# Nanobody mutations against an X8 domain-containing protein

A histidine on a helix stands out in this site on an X8 domain-containing protein from flowering plants (Mesangiospermae). Around it, helices and loops present a mix of hydrophobic and polar residues to the binder, a nanobody. All structures and binding outcomes here come from computation, and none has been measured.

Target sequence: MANAWICLCFLIFFYISSERNFIKVNAEMKTWCVAKPSSDQATLLDNINYACSHVDCHVLSSGCPCFTPGNLINHASVAMNLYYQANGRNYWNCNFKNSGLIVITNPSYGNCYYAYT

Starting nanobody: QVQLVESGGGLVQAEGSLRLSCLVSGDIPKAVILGWYRQAPGKQREFVARIITFDATEYADSVRGRFTISKDNSKKTLYLQMGSLQPEDTAVYYCRLLRRNDYWGQGTQVTVSS

Numbering runs sequentially along each chain and follows no antibody scheme. The histidine is the target's His75. Every mutation is in the nanobody, and each candidate is compared with its parent, the best design up to that point.

## 1. Ala31 to Ser, Arg100 to Tyr

Ala31 in CDR1 rests on target Asn49 and hydrogen-bonds to it through the backbone. Arg100 in CDR3 forms a salt bridge with target Asp46, near target Lys97. This variant is predicted to lose much of its affinity and is dropped. It has no reliable pose. The missing salt bridge may matter, but neither mutation is isolated.

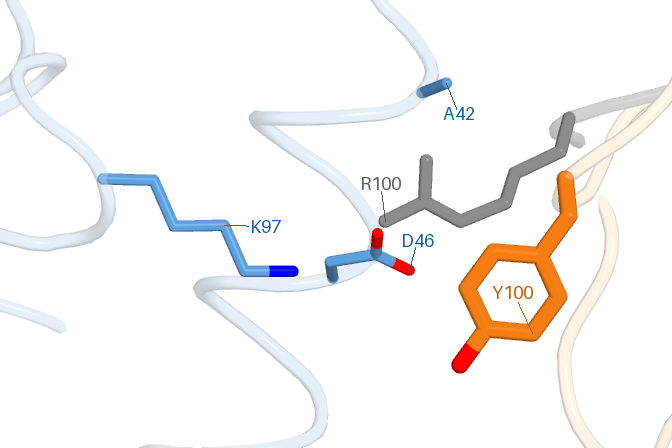
Arg100 to Tyr near target Ala42, Asp46 and Lys97, with the old side chain gray, the new one orange and target residues blue. Only one of the repeated predictions is pictured each time, with dashes for its possible hydrogen bonds; the discussion ignores those that don't recur across predictions.

## 2. Ile52 to Leu

Ile52 in CDR2 lies against target Asn71. With Leu there, predicted affinity holds steady, and the parent stays. Leu only grazes target Gly70 and Asn71, while binder Arg100 picks up target Ala42. The exact branching at position 52 seems unimportant.

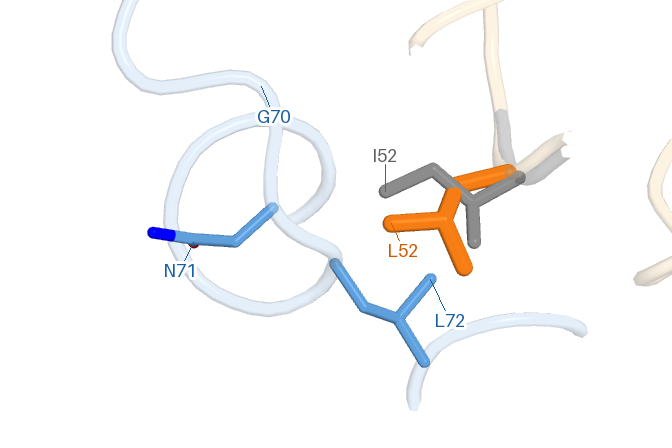
Ile52 to Leu beside target Gly70, Asn71 and Leu72.

## 3. Ala31 to Phe

Ala31 offers only a methyl side chain to the helix around target Asn49. The Phe variant is modelled as much the stronger binder and becomes the parent. The ring keeps the Asn49 contacts and reaches target Ile48 and Cys52, although binder Ile33 leaves target Gln41. It probably covers hydrophobic surface that Ala leaves bare.

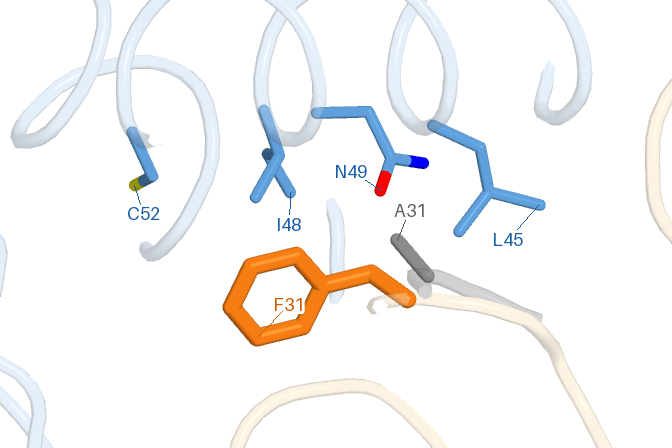
Ala31 to Phe beside target Leu45, Ile48, Asn49 and Cys52.

## 4. Phe31 to His, Phe54 to His

Phe31 covers target Ile48, Asn49 and Cys52. Phe54 in CDR2 sits in a pocket of target Ile48, Cys57, Leu60, Phe67 and His75. This candidate is a drop, with far worse binding predicted. No dependable pose emerges. Smaller, more polar rings probably suit these surfaces poorly, though the share of each is unknown.

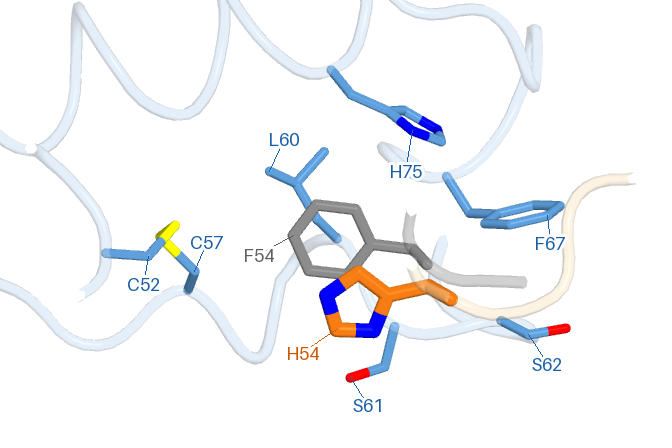
Phe54 to His, laid onto the parent's pose, near target Cys57, Leu60, Phe67 and His75.

## 5. Phe54 to Glu, Ala56 to Ser

Phe54 occupies the pocket, and nearby Ala56 touches target Phe67 and Gly70. As a result of these mutations, much predicted affinity is lost, and the parent stays. The pose is unresolved. Burying a carboxylate among hydrophobic residues is the likelier cost, but Ser may contribute.

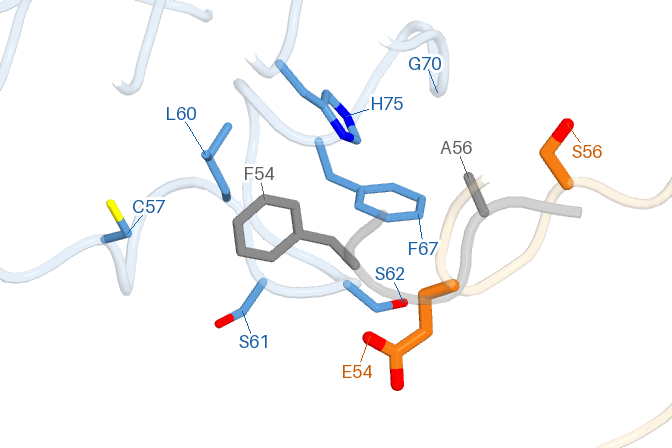
Phe54 to Glu and Ala56 to Ser near target Leu60, Phe67, Gly70 and His75.

## 6. Val32 to Asn, Leu98 to Phe

Val32 in CDR1 brushes target Leu45, and Leu98 in CDR3 leans on target Gln41. This variant gains predicted affinity, and both mutations carry forward. Asn32 stays marginal, while Phe98 spreads across target Gln41, Ala42 and Leu45. Binder Thr53 gains target Leu72, binder Arg99 gains Leu45, and binder Arg50 loses a hydrogen bond to Gln41. Broader helix coverage is a plausible reason, though the mutations are not separated.

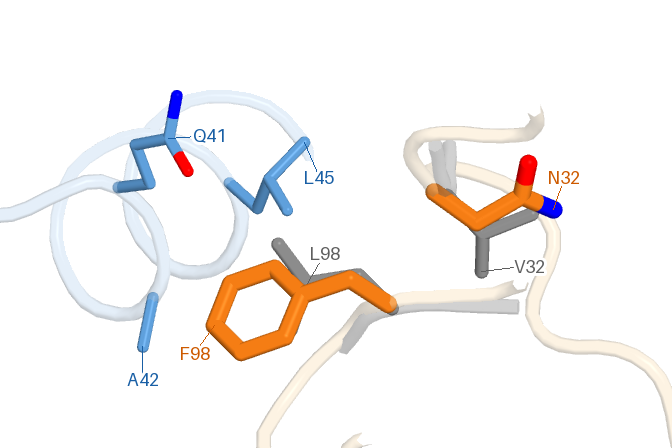
Leu98 to Phe and Val32 to Asn beside target Gln41, Ala42 and Leu45.

## 7. Phe98 to Leu, Arg99 to Lys

Phe98 spans target Gln41, Ala42 and Leu45, while Arg99 lies on Leu45 and pairs with target Asp46. With these mutations, computed affinity falls, and the parent stays. Leu98 gives up Ala42, Lys99 makes only glancing contact with no salt bridge, and binder Thr53 loses target Leu72. Thinner packing could explain the decline.

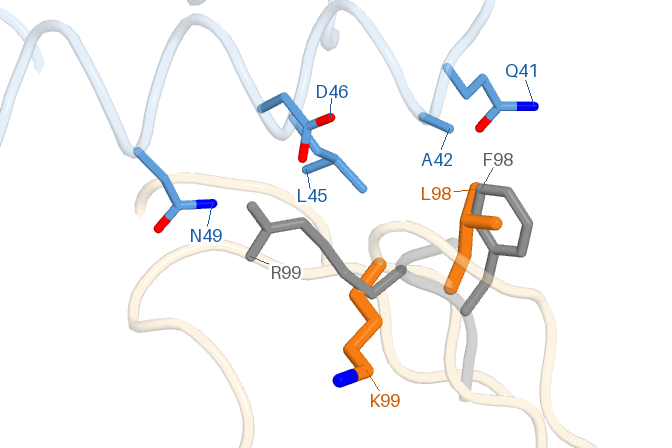
Phe98 to Leu and Arg99 to Lys near target Gln41, Ala42, Leu45 and Asp46.

## 8. Arg99 to Phe, Asn101 to Ser

Arg99 contacts target Leu45 and Asp46, whereas Asn101 in CDR3 has no lasting target contact. The variant is predicted to be the stronger binder and becomes the parent. Phe99 merely skims target Ala42, Leu45 and Asp46, and Ser101 stays clear. The contacts do not explain the gain, but the salt bridge from position 99 appears dispensable.

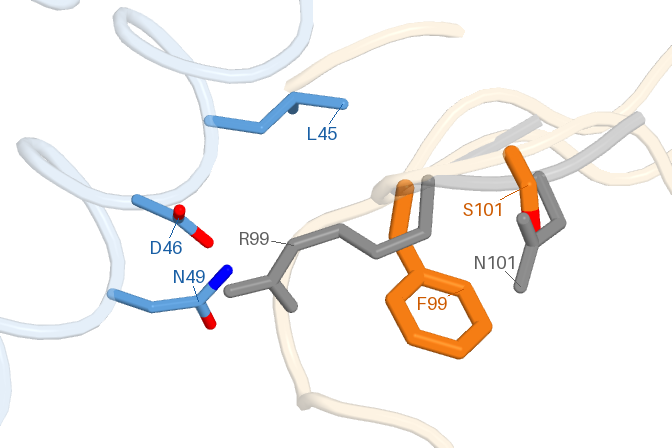
Arg99 to Phe and Asn101 to Ser, with target Leu45, Asp46 and Asn49.

## 9. Thr53 to Leu, Arg100 to Met

Thr53 in CDR2 touches target Ile48 and hydrogen-bonds to target His75 through both side chain and backbone. Arg100 pairs with target Asp46. This one is a drop, expected to bind far worse. It finds no trustworthy pose. Leu has no hydroxyl and Met no charge, and either loss could be responsible.

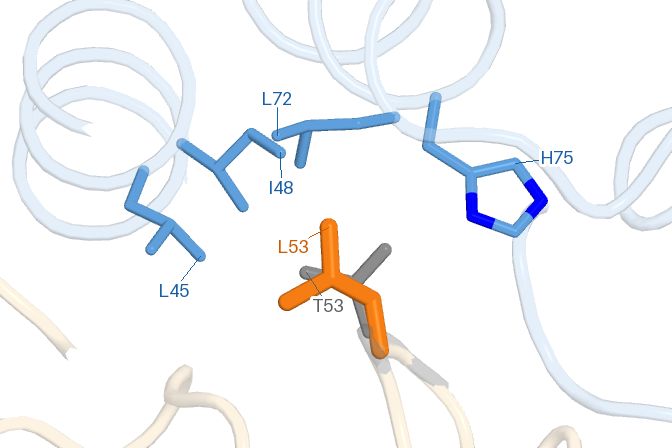
Thr53 to Leu near target Leu45, Ile48, Leu72 and His75.

## 10. Phe54 to Trp

Phe54 fills the pocket between target Ile48 and Phe67. With Trp, predicted affinity is neither gained nor lost, so Phe stays. Trp keeps the pocket contacts and adds target Cys52, while binder Thr53 loses Ile48. The pocket seems to accept a larger ring without rewarding it.

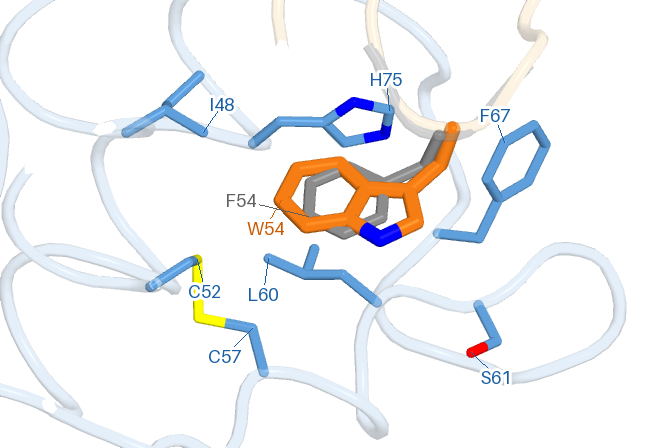
Phe54 to Trp among target Ile48, Cys52, Cys57, Leu60, Phe67 and His75.

## 11. Phe31 to Pro, Ala56 to Ser

Phe31 lies along the helix and hydrogen-bonds to target Asn49, while Ala56 meets target Phe67 and Gly70. The variant suffers a large predicted loss of affinity and is set aside. Its pose is uncertain. Pro removes the aromatic ring and constrains the backbone, a likely cost, though Ser56 is not excluded.

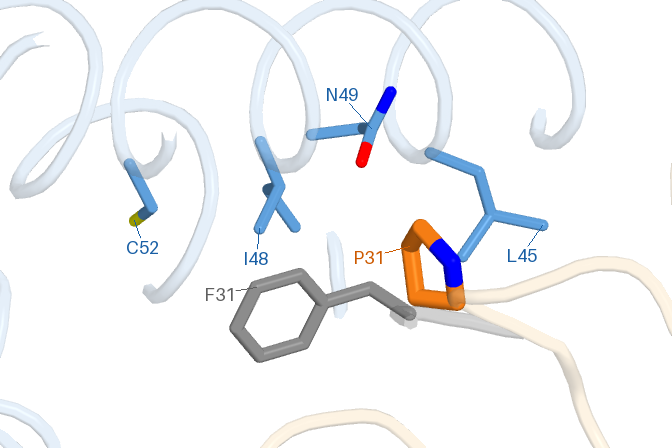
Phe31 to Pro beside target Leu45, Ile48, Asn49 and Cys52.

## 12. Phe54 to Asp

Phe54 is surrounded by target Ile48, Cys57, Leu60, Phe67 and His75. Through this mutation alone, modelled affinity falls sharply, and the parent stays. No convincing pose remains. A short, charged side chain probably underfills the pocket and pays heavily to shed its water.

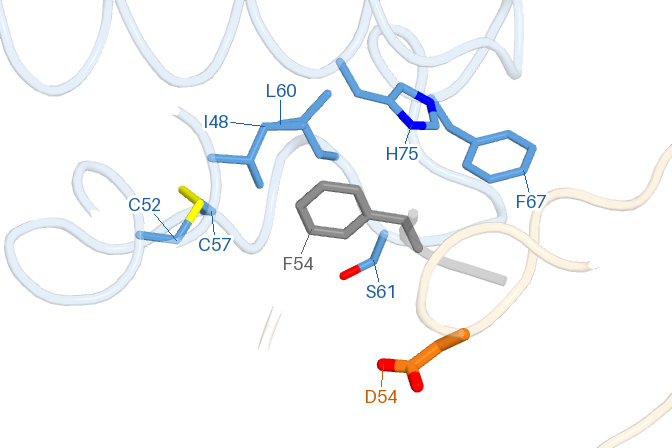
Phe54 to Asp, laid onto the parent's pose, among target Ile48, Cys57, Leu60, Phe67 and His75.

## 13. Phe31 to Leu

Phe31 reaches target Ile48, Asn49 and Cys52. The Leu variant is predicted to be much the weaker binder and is dropped. Leu touches only Asn49, and the backbone hydrogen bonds from binder positions 30 and 31 disappear. Binder Phe54 also loses target Cys57, and Phe98 loses target Gln41. Hydrophobicity alone seems insufficient without the ring's reach and flat face.

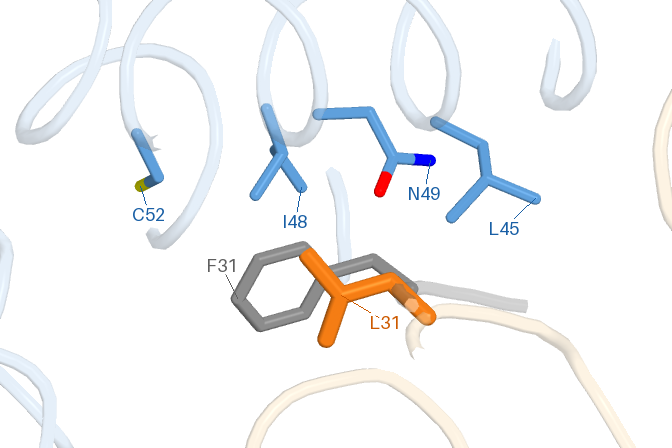
Phe31 to Leu beside target Leu45, Ile48, Asn49 and Cys52.

## 14. Pro29 to Met, Phe54 to Asp

Pro29 in CDR1 grazes target Asn49, and Phe54 holds the pocket. The pair is a drop, with far poorer binding computed. No pose is well supported. Asp54 alone does the same, so little can be learned about Met29.

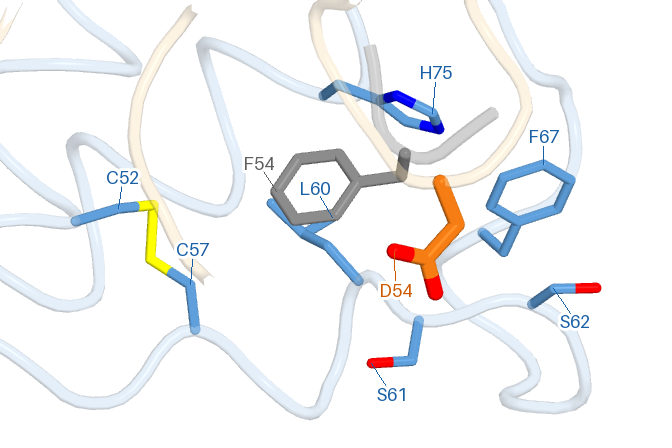
Phe54 to Asp near target Cys57, Leu60, Phe67 and His75.

## 15. Phe31 to Ile, Thr53 to Glu

Phe31 covers target Ile48, Asn49 and Cys52, while Thr53 touches Ile48 and hydrogen-bonds to target His75. These mutations cost a great deal of predicted affinity, and the parent stays. Ile31 keeps Ile48 and Asn49 but misses Cys52. Glu53 meets target Leu72 and still bonds to His75, but loses Ile48 and the backbone hydrogen bond. Binder Phe54 trades target Cys57 for Cys52, and binder Ile52 and Ala56 leave target Asn71 and Gly70, respectively. CDR2 appears to shift, and either mutation could be the cause.

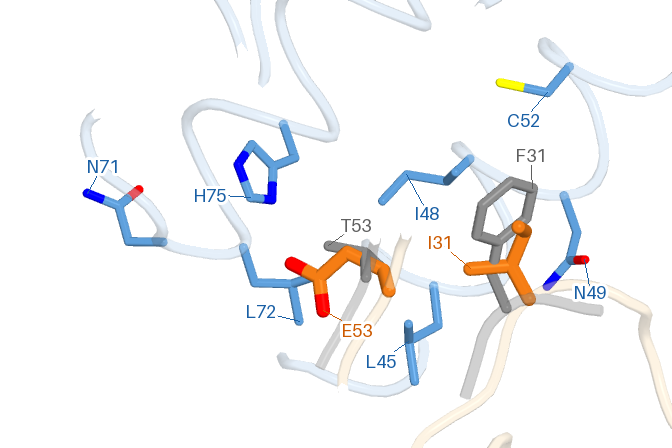
Thr53 to Glu and Phe31 to Ile near target Ile48, Asn49, Cys52, Leu72 and His75.

## 16. Phe31 to Pro, Ile52 to Leu

Phe31 rests on the helix at target Asn49, and Ile52 on target Asn71. This variant is expected to lose much of its affinity and is not kept. It lacks a reliable pose. Leu52 is neutral in the starting design, so Pro31 is the likelier cause.

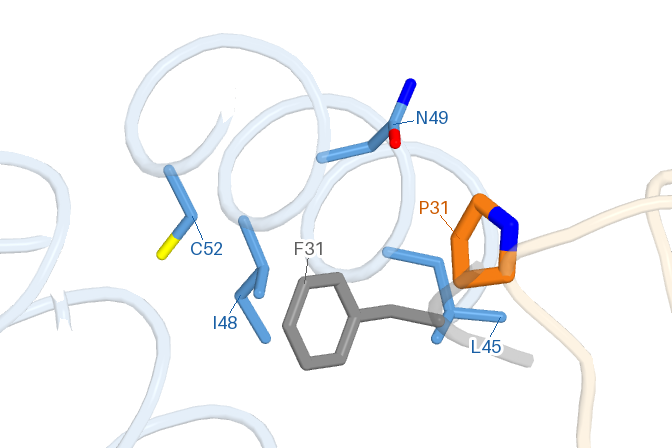
Phe31 to Pro near target Leu45, Ile48, Asn49 and Cys52.

## 17. Phe54 to Tyr, Arg100 to Leu

Phe54 sits in the pocket, and Arg100 pairs with target Asp46. With both replaced, predicted affinity falls steeply, and the parent stays. The pose is undetermined. Since Trp54 fits, size alone is an unlikely explanation. A buried hydroxyl, the lost salt bridge or both may be responsible.

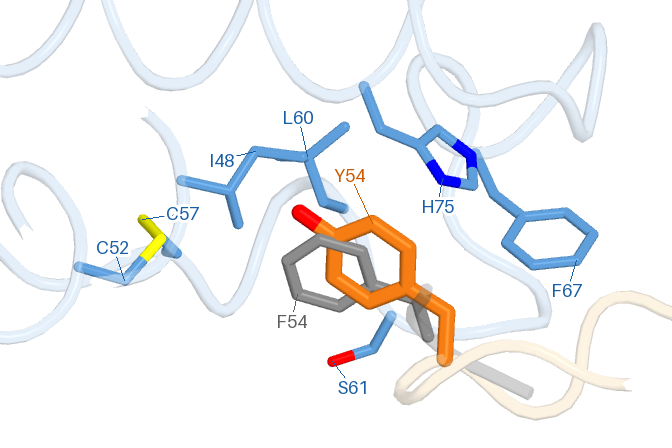
Phe54 to Tyr, laid onto the parent's pose, among target Ile48, Cys57, Leu60, Phe67 and His75.

## What this target wants

The best design is candidate 8, which carries Phe31, Asn32, Phe98, Phe99 and Ser101. It is predicted to bind far better than the start, with a confidently modelled interface.

Final nanobody: QVQLVESGGGLVQAEGSLRLSCLVSGDIPKFNILGWYRQAPGKQREFVARIITFDATEYADSVRGRFTISKDNSKKTLYLQMGSLQPEDTAVYYCRLFFRSDYWGQGTQVTVSS

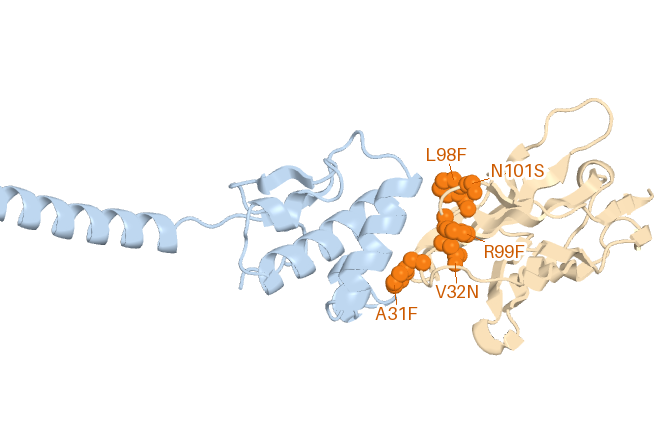
The final complex, with the target pale blue, the binder pale orange and side chains that differ from the start as orange spheres.

The predictions favor aromatic rings on the target's hydrophobic surfaces. The clearest cases are binder Phe31 over target Ile48, Asn49 and Cys52, and Phe or Trp at binder position 54 in the pocket by target Leu60 and Phe67. Binder Phe98 over target Gln41, Ala42 and Leu45 is also favored, though only on evidence from paired mutations.

They also favor keeping the polar contacts: the backbone of binder residues 30 and 31 to target Asn49, binder Thr53 to target His75, and binder Arg100 to target Asp46. Every candidate replacing Thr53 or Arg100 fares far worse, but always with a second mutation present. Binder position 52 accepts Ile or Leu, and position 99 needs no charge.

The changes to avoid are Asp at binder position 54 and Leu at 31, each predicted to be costly alone. Other polar residues at 54, and Pro, His or Ile at 31, are suspect from paired mutations.